# Fitting a minibinder to ribosome recycling factor

The target is a Microgenomates group ribosome recycling factor, a protein that helps disassemble ribosomes after translation. Its site is a helical surface where nonpolar side chains lie among charged ones.

Target sequence: MFEKIKAQMGKTLDLLKEDLASIRTSRANPALIENIGVLAYEGAQELKIKELASINTEGANTLIIQPWDSKVNKSIAEALEKSGLGLSVAVSSQTIRASLPPLSVQRRKEYIRLLKKKLEAARVMIRQIRAEERSKILDQKEAGEISEDEAFRQEEKLQELTDNYTAKIDQIGDKKIAELESL

Starting 70-residue binder: EKEILREIAEAYEKSGGSATSFFFQFYLAYFHNPELDEFFDNFLDAIDDIDDDDEFAQVLYEQIKNYVEQ

Predicted structure:
Amino acid sequence: MFEKIKAQMGKTLDLLKEDLASIRTSRANPALIENIGVLAYEGAQELKIKELASINTEGANTLIIQPWDSKVNKSIAEALEKSGLGLSVAVSSQTIRASLPPLSVQRRKEYIRLLKKKLEAARVMIRQIRAEERSKILDQKEAGEISEDEAFRQEEKLQELTDNYTAKIDQIGDKKIAELESL
Amino acid sequence: EKEILREIAEAYEKSGGSATSFFFQFYLAYFHNPELDEFFDNFLDAIDDIDDDDEFAQVLYEQIKNYVEQ
Repeated sequence: MFEKIKAQMGKTLDLLKEDLASIRTSRANPALIENIGVLAYEGAQELKIKELASINTEGANTLIIQPWDSKVNKSIAEALEKSGLGLSVAVSSQTIRASLPPLSVQRRKEYIRLLKKKLEAARVMIRQIRAEERSKILDQKEAGEISEDEAFRQEEKLQELTDNYTAKIDQIGDKKIAELESL
Repeated sequence: EKEILREIAEAYEKSGGSATSFFFQFYLAYFHNPELDEFFDNFLDAIDDIDDDDEFAQVLYEQIKNYVEQ
């Protein structure tokens, strides 16, 4: 029964997808900024941008941020400028526009290198999940709780599950690389 | 980032905890701390020569301990 292992491997994919959402794409995406923390109301509260504003796209490279309360406009703009994402931020009366700069060849290579490291971290996590479960299967076999044939079948199913989730990681990575290279 | 890694290693020691939980904590730390990029590269190099994935947790733990003691 591998429901726990599937849950752990699924969580790894979810964290990877969340992690990769911060890497610049050819198109502006609310996920790029929505979780950035803002010290709102003169530092009384730290809230995420998505809690303070609606976020929409305008064209390929621009995010339109419409705060519920215009008093937080400057705080949001400052958080965006300090985010390290290289966004060009313009504030008008009711909106904030955050635009992605053109992606240089050098910057693209840096993002691809970072992406590949994050993919490898996810692959290592999958391998660790497999290793811990494989150890449990072998312990059960040595304790006589399952037969050698049953242990063999469980190891084969575990490897199949591992391969499936590794392939999903590869697919996520290939899609992101294609996005970055299309810039 | 040394303090975050120290806390992760101490939790692993004290809990007798799952190696998987230890790795999830490290993965989250790496996700939030780009300064750990070089540390992660060193970890990958260390496990490149290891045939048995069962040893990954011990290698990560030893590398964290060495890193935070410097």

All structures and binding outcomes here are computed, not measured. Each round modifies the template, the best design so far. Replacements are always in the binder, and the residues they contact belong to the target.

## Round 1

The replacements are Y to R at position 27 and F to L at position 43. Y27 rests against target L15 and A121, while F43 grazes V124. The pair reduces predicted affinity and is discarded.

R27 gains M125 and a salt bridge to D19 but leaves A121, and L43 makes no stable contact. A charge may suit this nonpolar patch poorly.

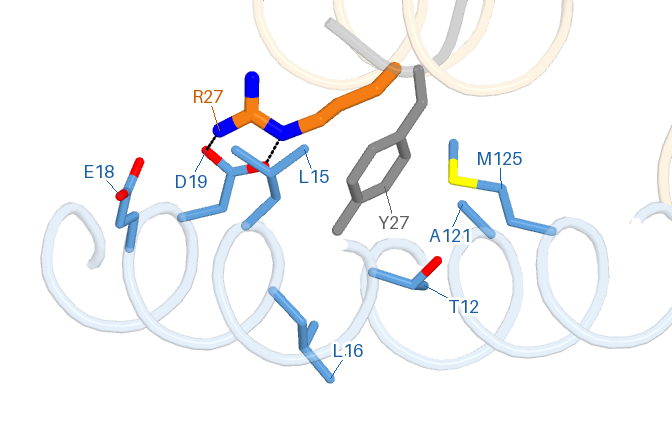
Y to R at position 27, old side chain gray and new orange, with target residues including L15, D19 and A121 in blue. The close-ups each come from a single predicted structure, whose polar contacts are dashed; the text counts only contacts that most of the models share.

## Round 2

I to L at position 4, outside the interface, accompanies Y to I at position 27, where tyrosine meets L15 and A121. Introducing both raises predicted affinity, and this variant becomes the template.

I27 contacts A121 and M125, and binder F31 now reaches L16 and K118. A compact nonpolar residue may let the helix settle better, although an indirect effect of L4 remains possible.

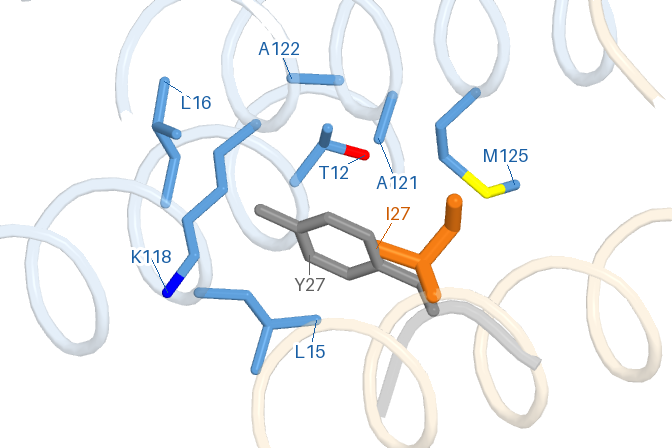
Y to I at position 27, near target L15, A121 and M125.

## Round 3

This round combines H to A at position 32 with Q to D at position 58. H32 brushes D19, and Q58 has no lasting partner. The pair is expected to leave binding about unchanged, so the template stays.

Neither new residue engages the target, which probably explains the indifference.

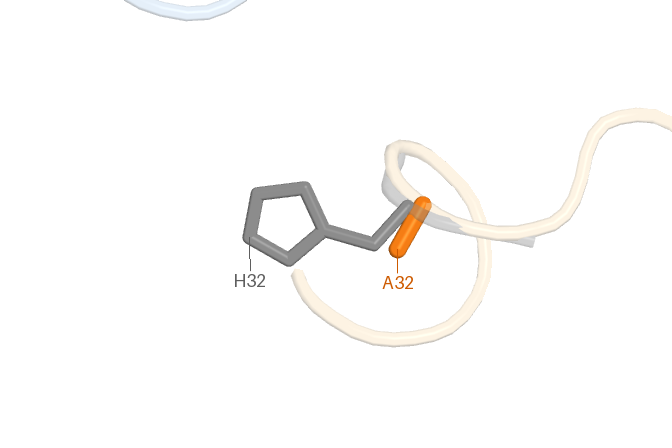
H to A at position 32, with no target residue near enough to draw.

## Round 4

The replacements are L to Q at position 28, Y to W at position 30 and F to Y at position 56. L28 skims L15, Y30 meets A121, and F56 lies against V124 and R127. The variant's predicted affinity sinks below the template's.

Q28 presses on L15 and W30 adds K117 and K118, but Y56 loses R127. Binder I27 also leaves M125, so the new packing may come at the expense of better contacts.

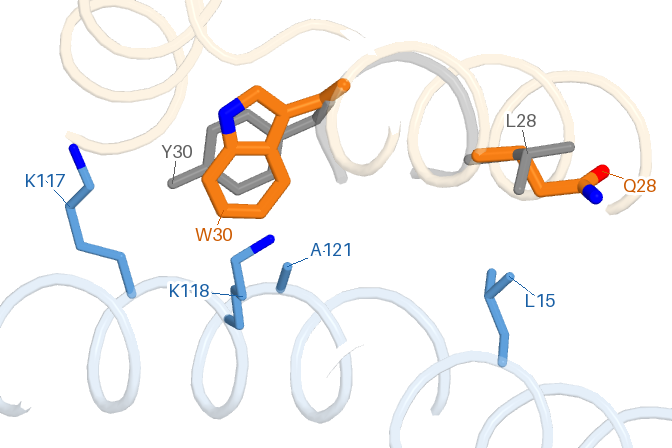
Y to W at position 30 and L to Q at position 28, with target L15, K117, K118 and A121.

## Round 5

A to L at position 9, off the interface, joins F to I at position 24. F24 spans target Q8, K11, T12, L15 and M125. The double replacement reduces modelled affinity.

I24 keeps only M125. The shorter, branched side chain apparently cannot bridge two target helices as the ring does.

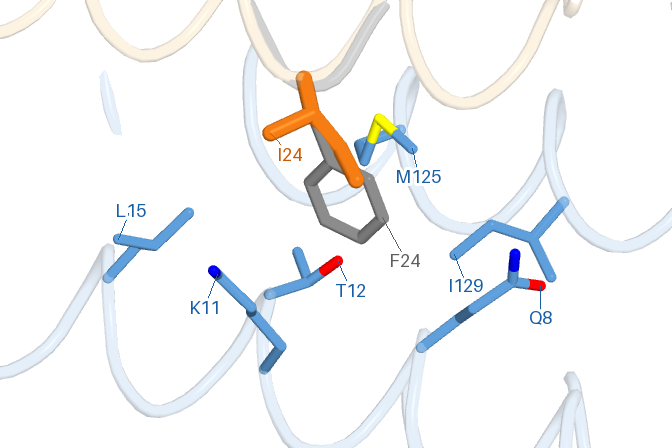
F to I at position 24, with target Q8, K11, T12, L15 and M125.

## Round 6

Next come T to N at position 20 and D to Q at position 53. T20 hydrogen-bonds to E132, and D53 forms salt bridges with R127 and R130. Introducing the two amides lowers computed affinity.

Both hydrogen-bond to Q128 and E132, but the salt bridges disappear and binder F24 loses Q8 and T12. The new bonds probably fail to repay those losses.

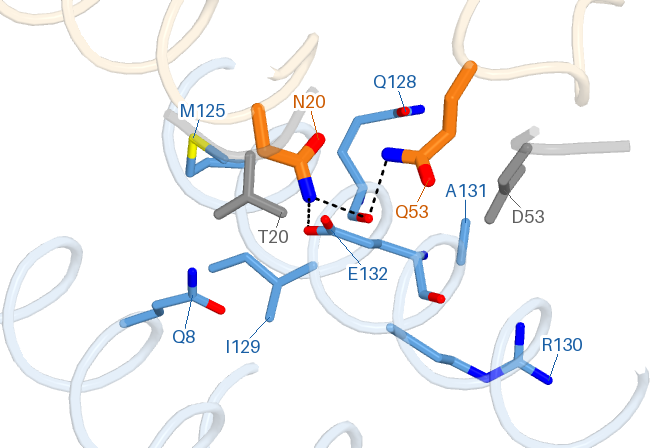
T to N at position 20 and D to Q at position 53, near target Q128, R130 and E132.

## Round 7

H to A at position 32 returns with N to F at position 33. H32 lightly touches D19, while loop residue N33 has no steady partner. The complex is expected to remain about as strong, and the template is kept.

Neither A32 nor F33 holds onto the target, suggesting that the added ring lies outside the useful surface.

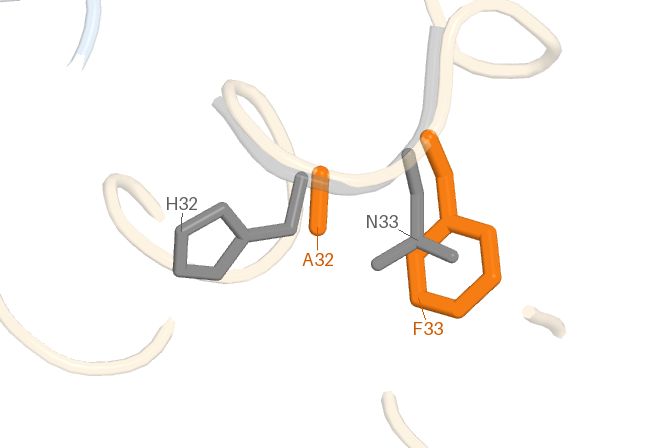
H to A at position 32 and N to F at position 33, with no target residue within drawing range.

## Round 8

The replacements are T to V at position 20, F to Y at position 31 and D to T at position 41. T20 hydrogen-bonds to E132, F31 covers L15, L16, D19 and K118, and D41 pairs with K117. Predicted affinity rises, making this variant the new template.

V20 nestles against M125, I129 and E132. Y31 retains the ring's contacts, adds A121 and hydrogen-bonds to the K118 backbone, while T41 hydrogen-bonds to K117. Added packing and an anchored ring plausibly help, but the three contributions cannot be separated.

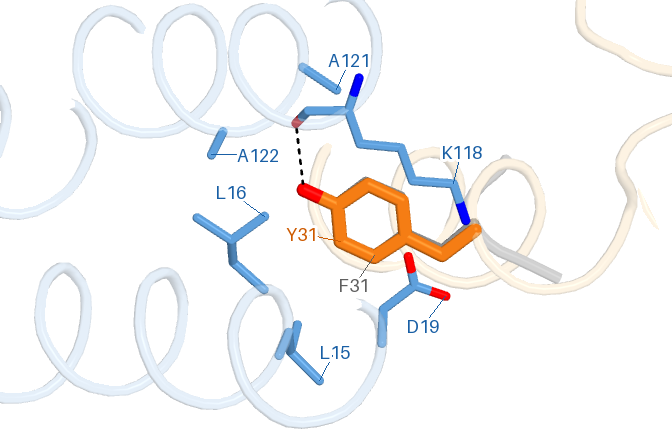
F to Y at position 31, with target L15, L16, D19, K118 and A121.

## Round 9

F to I at position 24 is paired with Y to F at position 31. Both original rings bridge target helices and share L15. These replacements greatly reduce predicted affinity.

I24 holds only M125. F31 loses A121, though its backbone hydrogen-bonds to K118. Weakening both bridges is the likely cause.

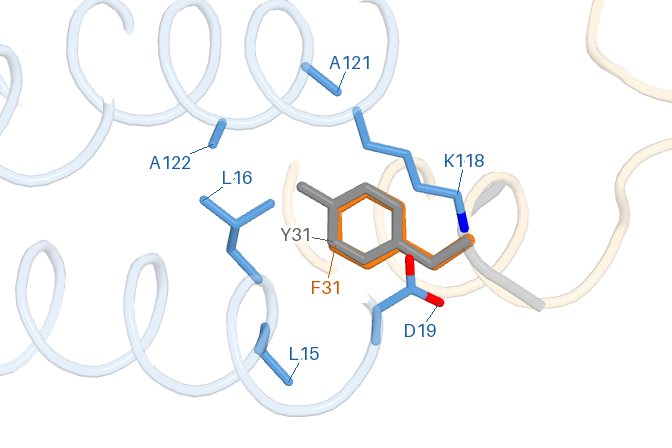
Y to F at position 31, near target L15, K118 and A121.

## Round 10

S to T at position 18 joins F to I at position 24 and N to F at position 33. S18 grazes E132, F24 reaches from Q8 across to M125, and N33 is unengaged. Introducing all three sharply lowers predicted affinity.

The binder cannot be placed reliably on the target, so contacts offer no explanation.

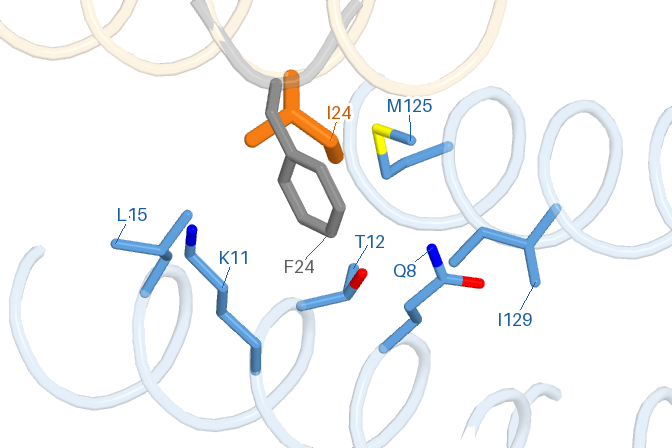
F to I at position 24, overlaid on the template's pose, near target Q8, L15 and M125.

## Round 11

The replacements are A to P at position 19, which brushes Q128, and A to P at position 57, which has no regular contact. They are expected to leave the complex about as stable, and neither is retained.

P19 skims Q128 and E132, while P57 leans on Q128. Proline often disrupts helices, but may be tolerated here because both sites lie near helix starts.

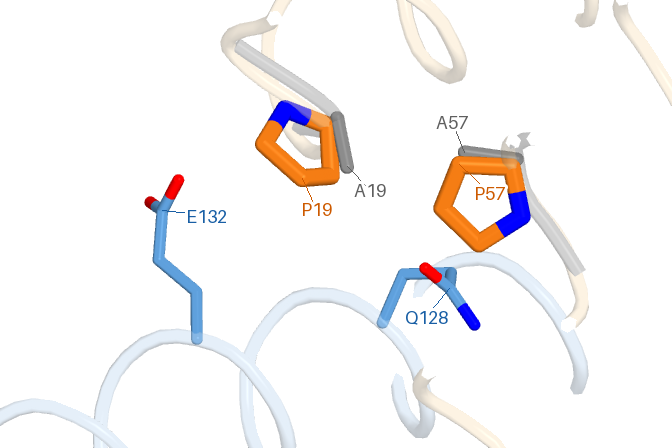
A to P at positions 19 and 57, with target Q128 and E132.

## Round 12

This round combines Y to W at position 30, Y to F at position 31 and F to Y at position 56. Y30 covers K117, K118 and A121, Y31 bonds to the K118 backbone, and F56 meets R127 and Q128. Modelled affinity sinks far below the template's.

W30 keeps the same partners, F31 loses A121 and the hydrogen bond, and Y56 shifts to V124. Binder D37 and T41 also lose their polar links to K117, so several losses probably accumulate.

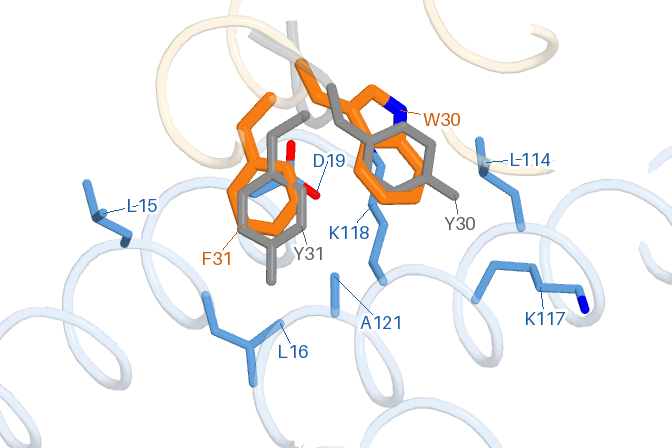
Y to F at position 31 and Y to W at position 30, near target L15, K117, K118 and A121.

## Round 13

A to P at position 19, F to I at position 24 and N to F at position 33 come together. A19 skims Q128, F24 fills the space around L15 and M125, and N33 lacks a partner. The combination greatly reduces computed affinity.

I24 again retains only M125. Because the other two replacements appear in neutral variants, losing the ring is the likeliest cause.

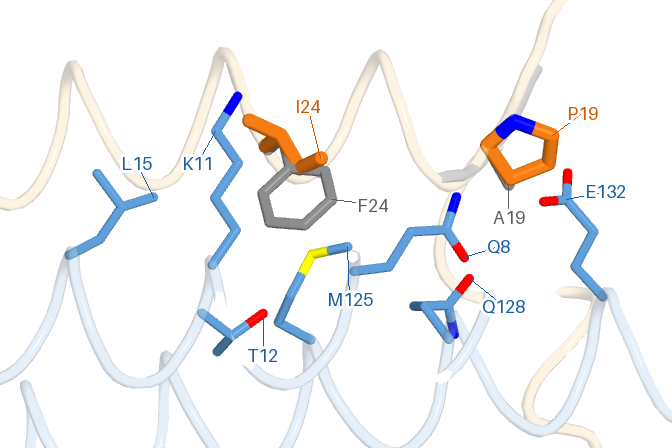
F to I at position 24 and A to P at position 19, near target L15, M125 and Q128.

## Round 14

Y to F at position 31 accompanies F to K at position 56. Y31 is anchored to K118, and F56 rests on R127 and Q128. Introducing the pair lowers predicted affinity steeply.

F31 gives up the hydrogen bond and A121, while K56 brings a positive charge beside R127. Repulsion probably compounds the lost packing.

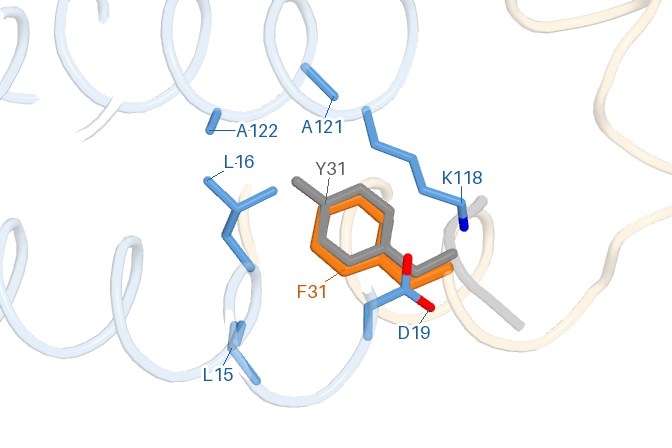
Y to F at position 31, with target L16, D19, K118 and A121.

## Round 15

The replacements are F to M at position 24, whose ring spans Q8, K11, T12, L15 and M125, and I to W at position 27, which touches A121. They are expected to weaken the complex greatly.

M24 loses Q8 and T12. W27 spreads across both target helices and hydrogen-bonds to D19, but binder Y30 loses K118 and A121. The bulky indole may displace its neighbours, so more contact need not mean a better fit.

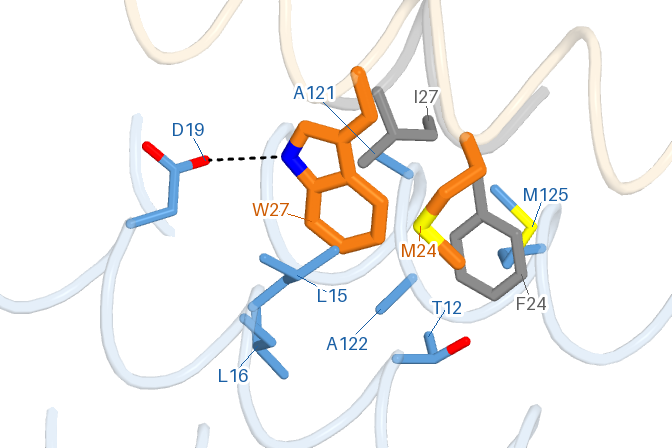
F to M at position 24 and I to W at position 27, near target L15, D19, A121 and M125.

## Round 16

F to I at position 24 joins N to A at position 42 and F to L at position 56. F24 bridges the helices bearing L15 and M125, N42 is unengaged, and F56 meets R127 and Q128. The variant's predicted affinity falls below the template's.

I24 keeps only M125, L56 keeps only R127, and A42 finds no partner. The smaller side chains probably cover too little surface.

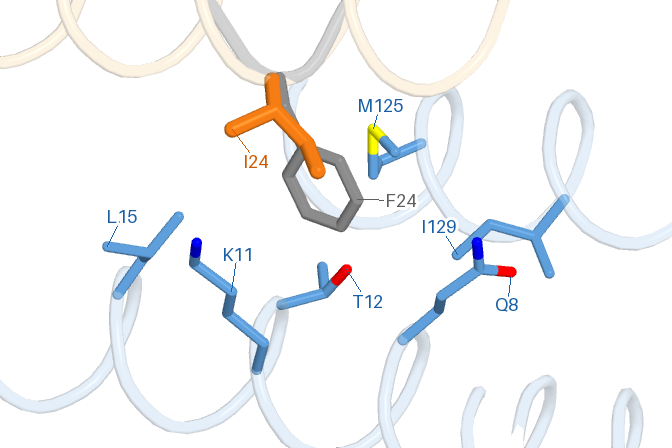
F to I at position 24, near target K11, T12, L15 and M125.

## Round 17

The replacements are S to D at position 18, Y to D at position 31 and I to V at position 47. S18 and I47 graze E132 and V124 respectively, while Y31 sits among L15, L16, D19, K118 and A121. Together they greatly reduce predicted affinity.

No dependable binding arrangement emerges. Ring loss and repulsion from target D19 and E132 are plausible causes, without contacts to confirm them.

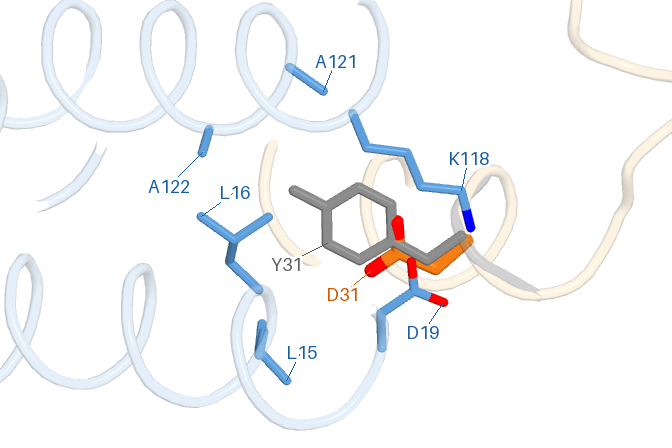
Y to D at position 31, overlaid on the template's pose, near target L15, D19 and K118.

## What the target wants

The best design is the round 8 template, predicted to bind far better than the start. It carries L4 and I27 from round 2, plus V20, Y31 and T41.

Final sequence: EKELLREIAEAYEKSGGSAVSFFFQFILAYYHNPELDEFFTNFLDAIDDIDDDDEFAQVLYEQIKNYVEQ

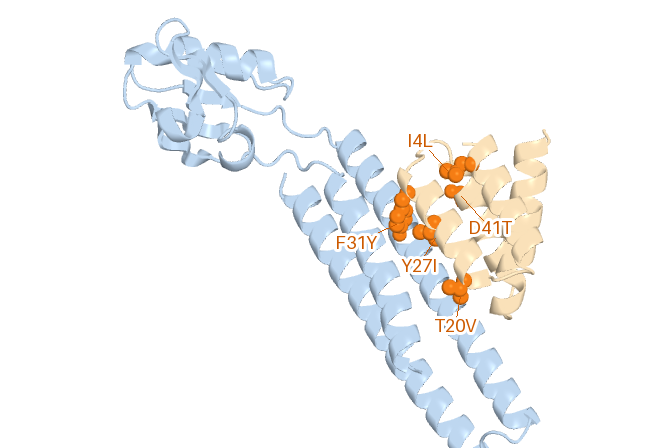
The final complex, target pale blue and binder pale orange, with side chains that differ from the start as orange spheres.

The predictions favor a largely nonpolar face on the binder's second helix. Phenylalanine at position 24 and tyrosine at position 31 bridge the target helices, with the tyrosine also bonding to the K118 backbone. Compact V20 and I27 fit alongside, supported by binder F23, Y30, F40 and L44. At the edges, the favored design directs D37 and T41 toward target K117, and D53 and F56 toward target R127 and Q128.

Although replacements are always tested in groups, the predictions argue against nonaromatic residues at position 24, arginine or tryptophan at 27, losing tyrosine at 31, and replacing phenylalanine at 56, particularly with a positive charge beside target R127.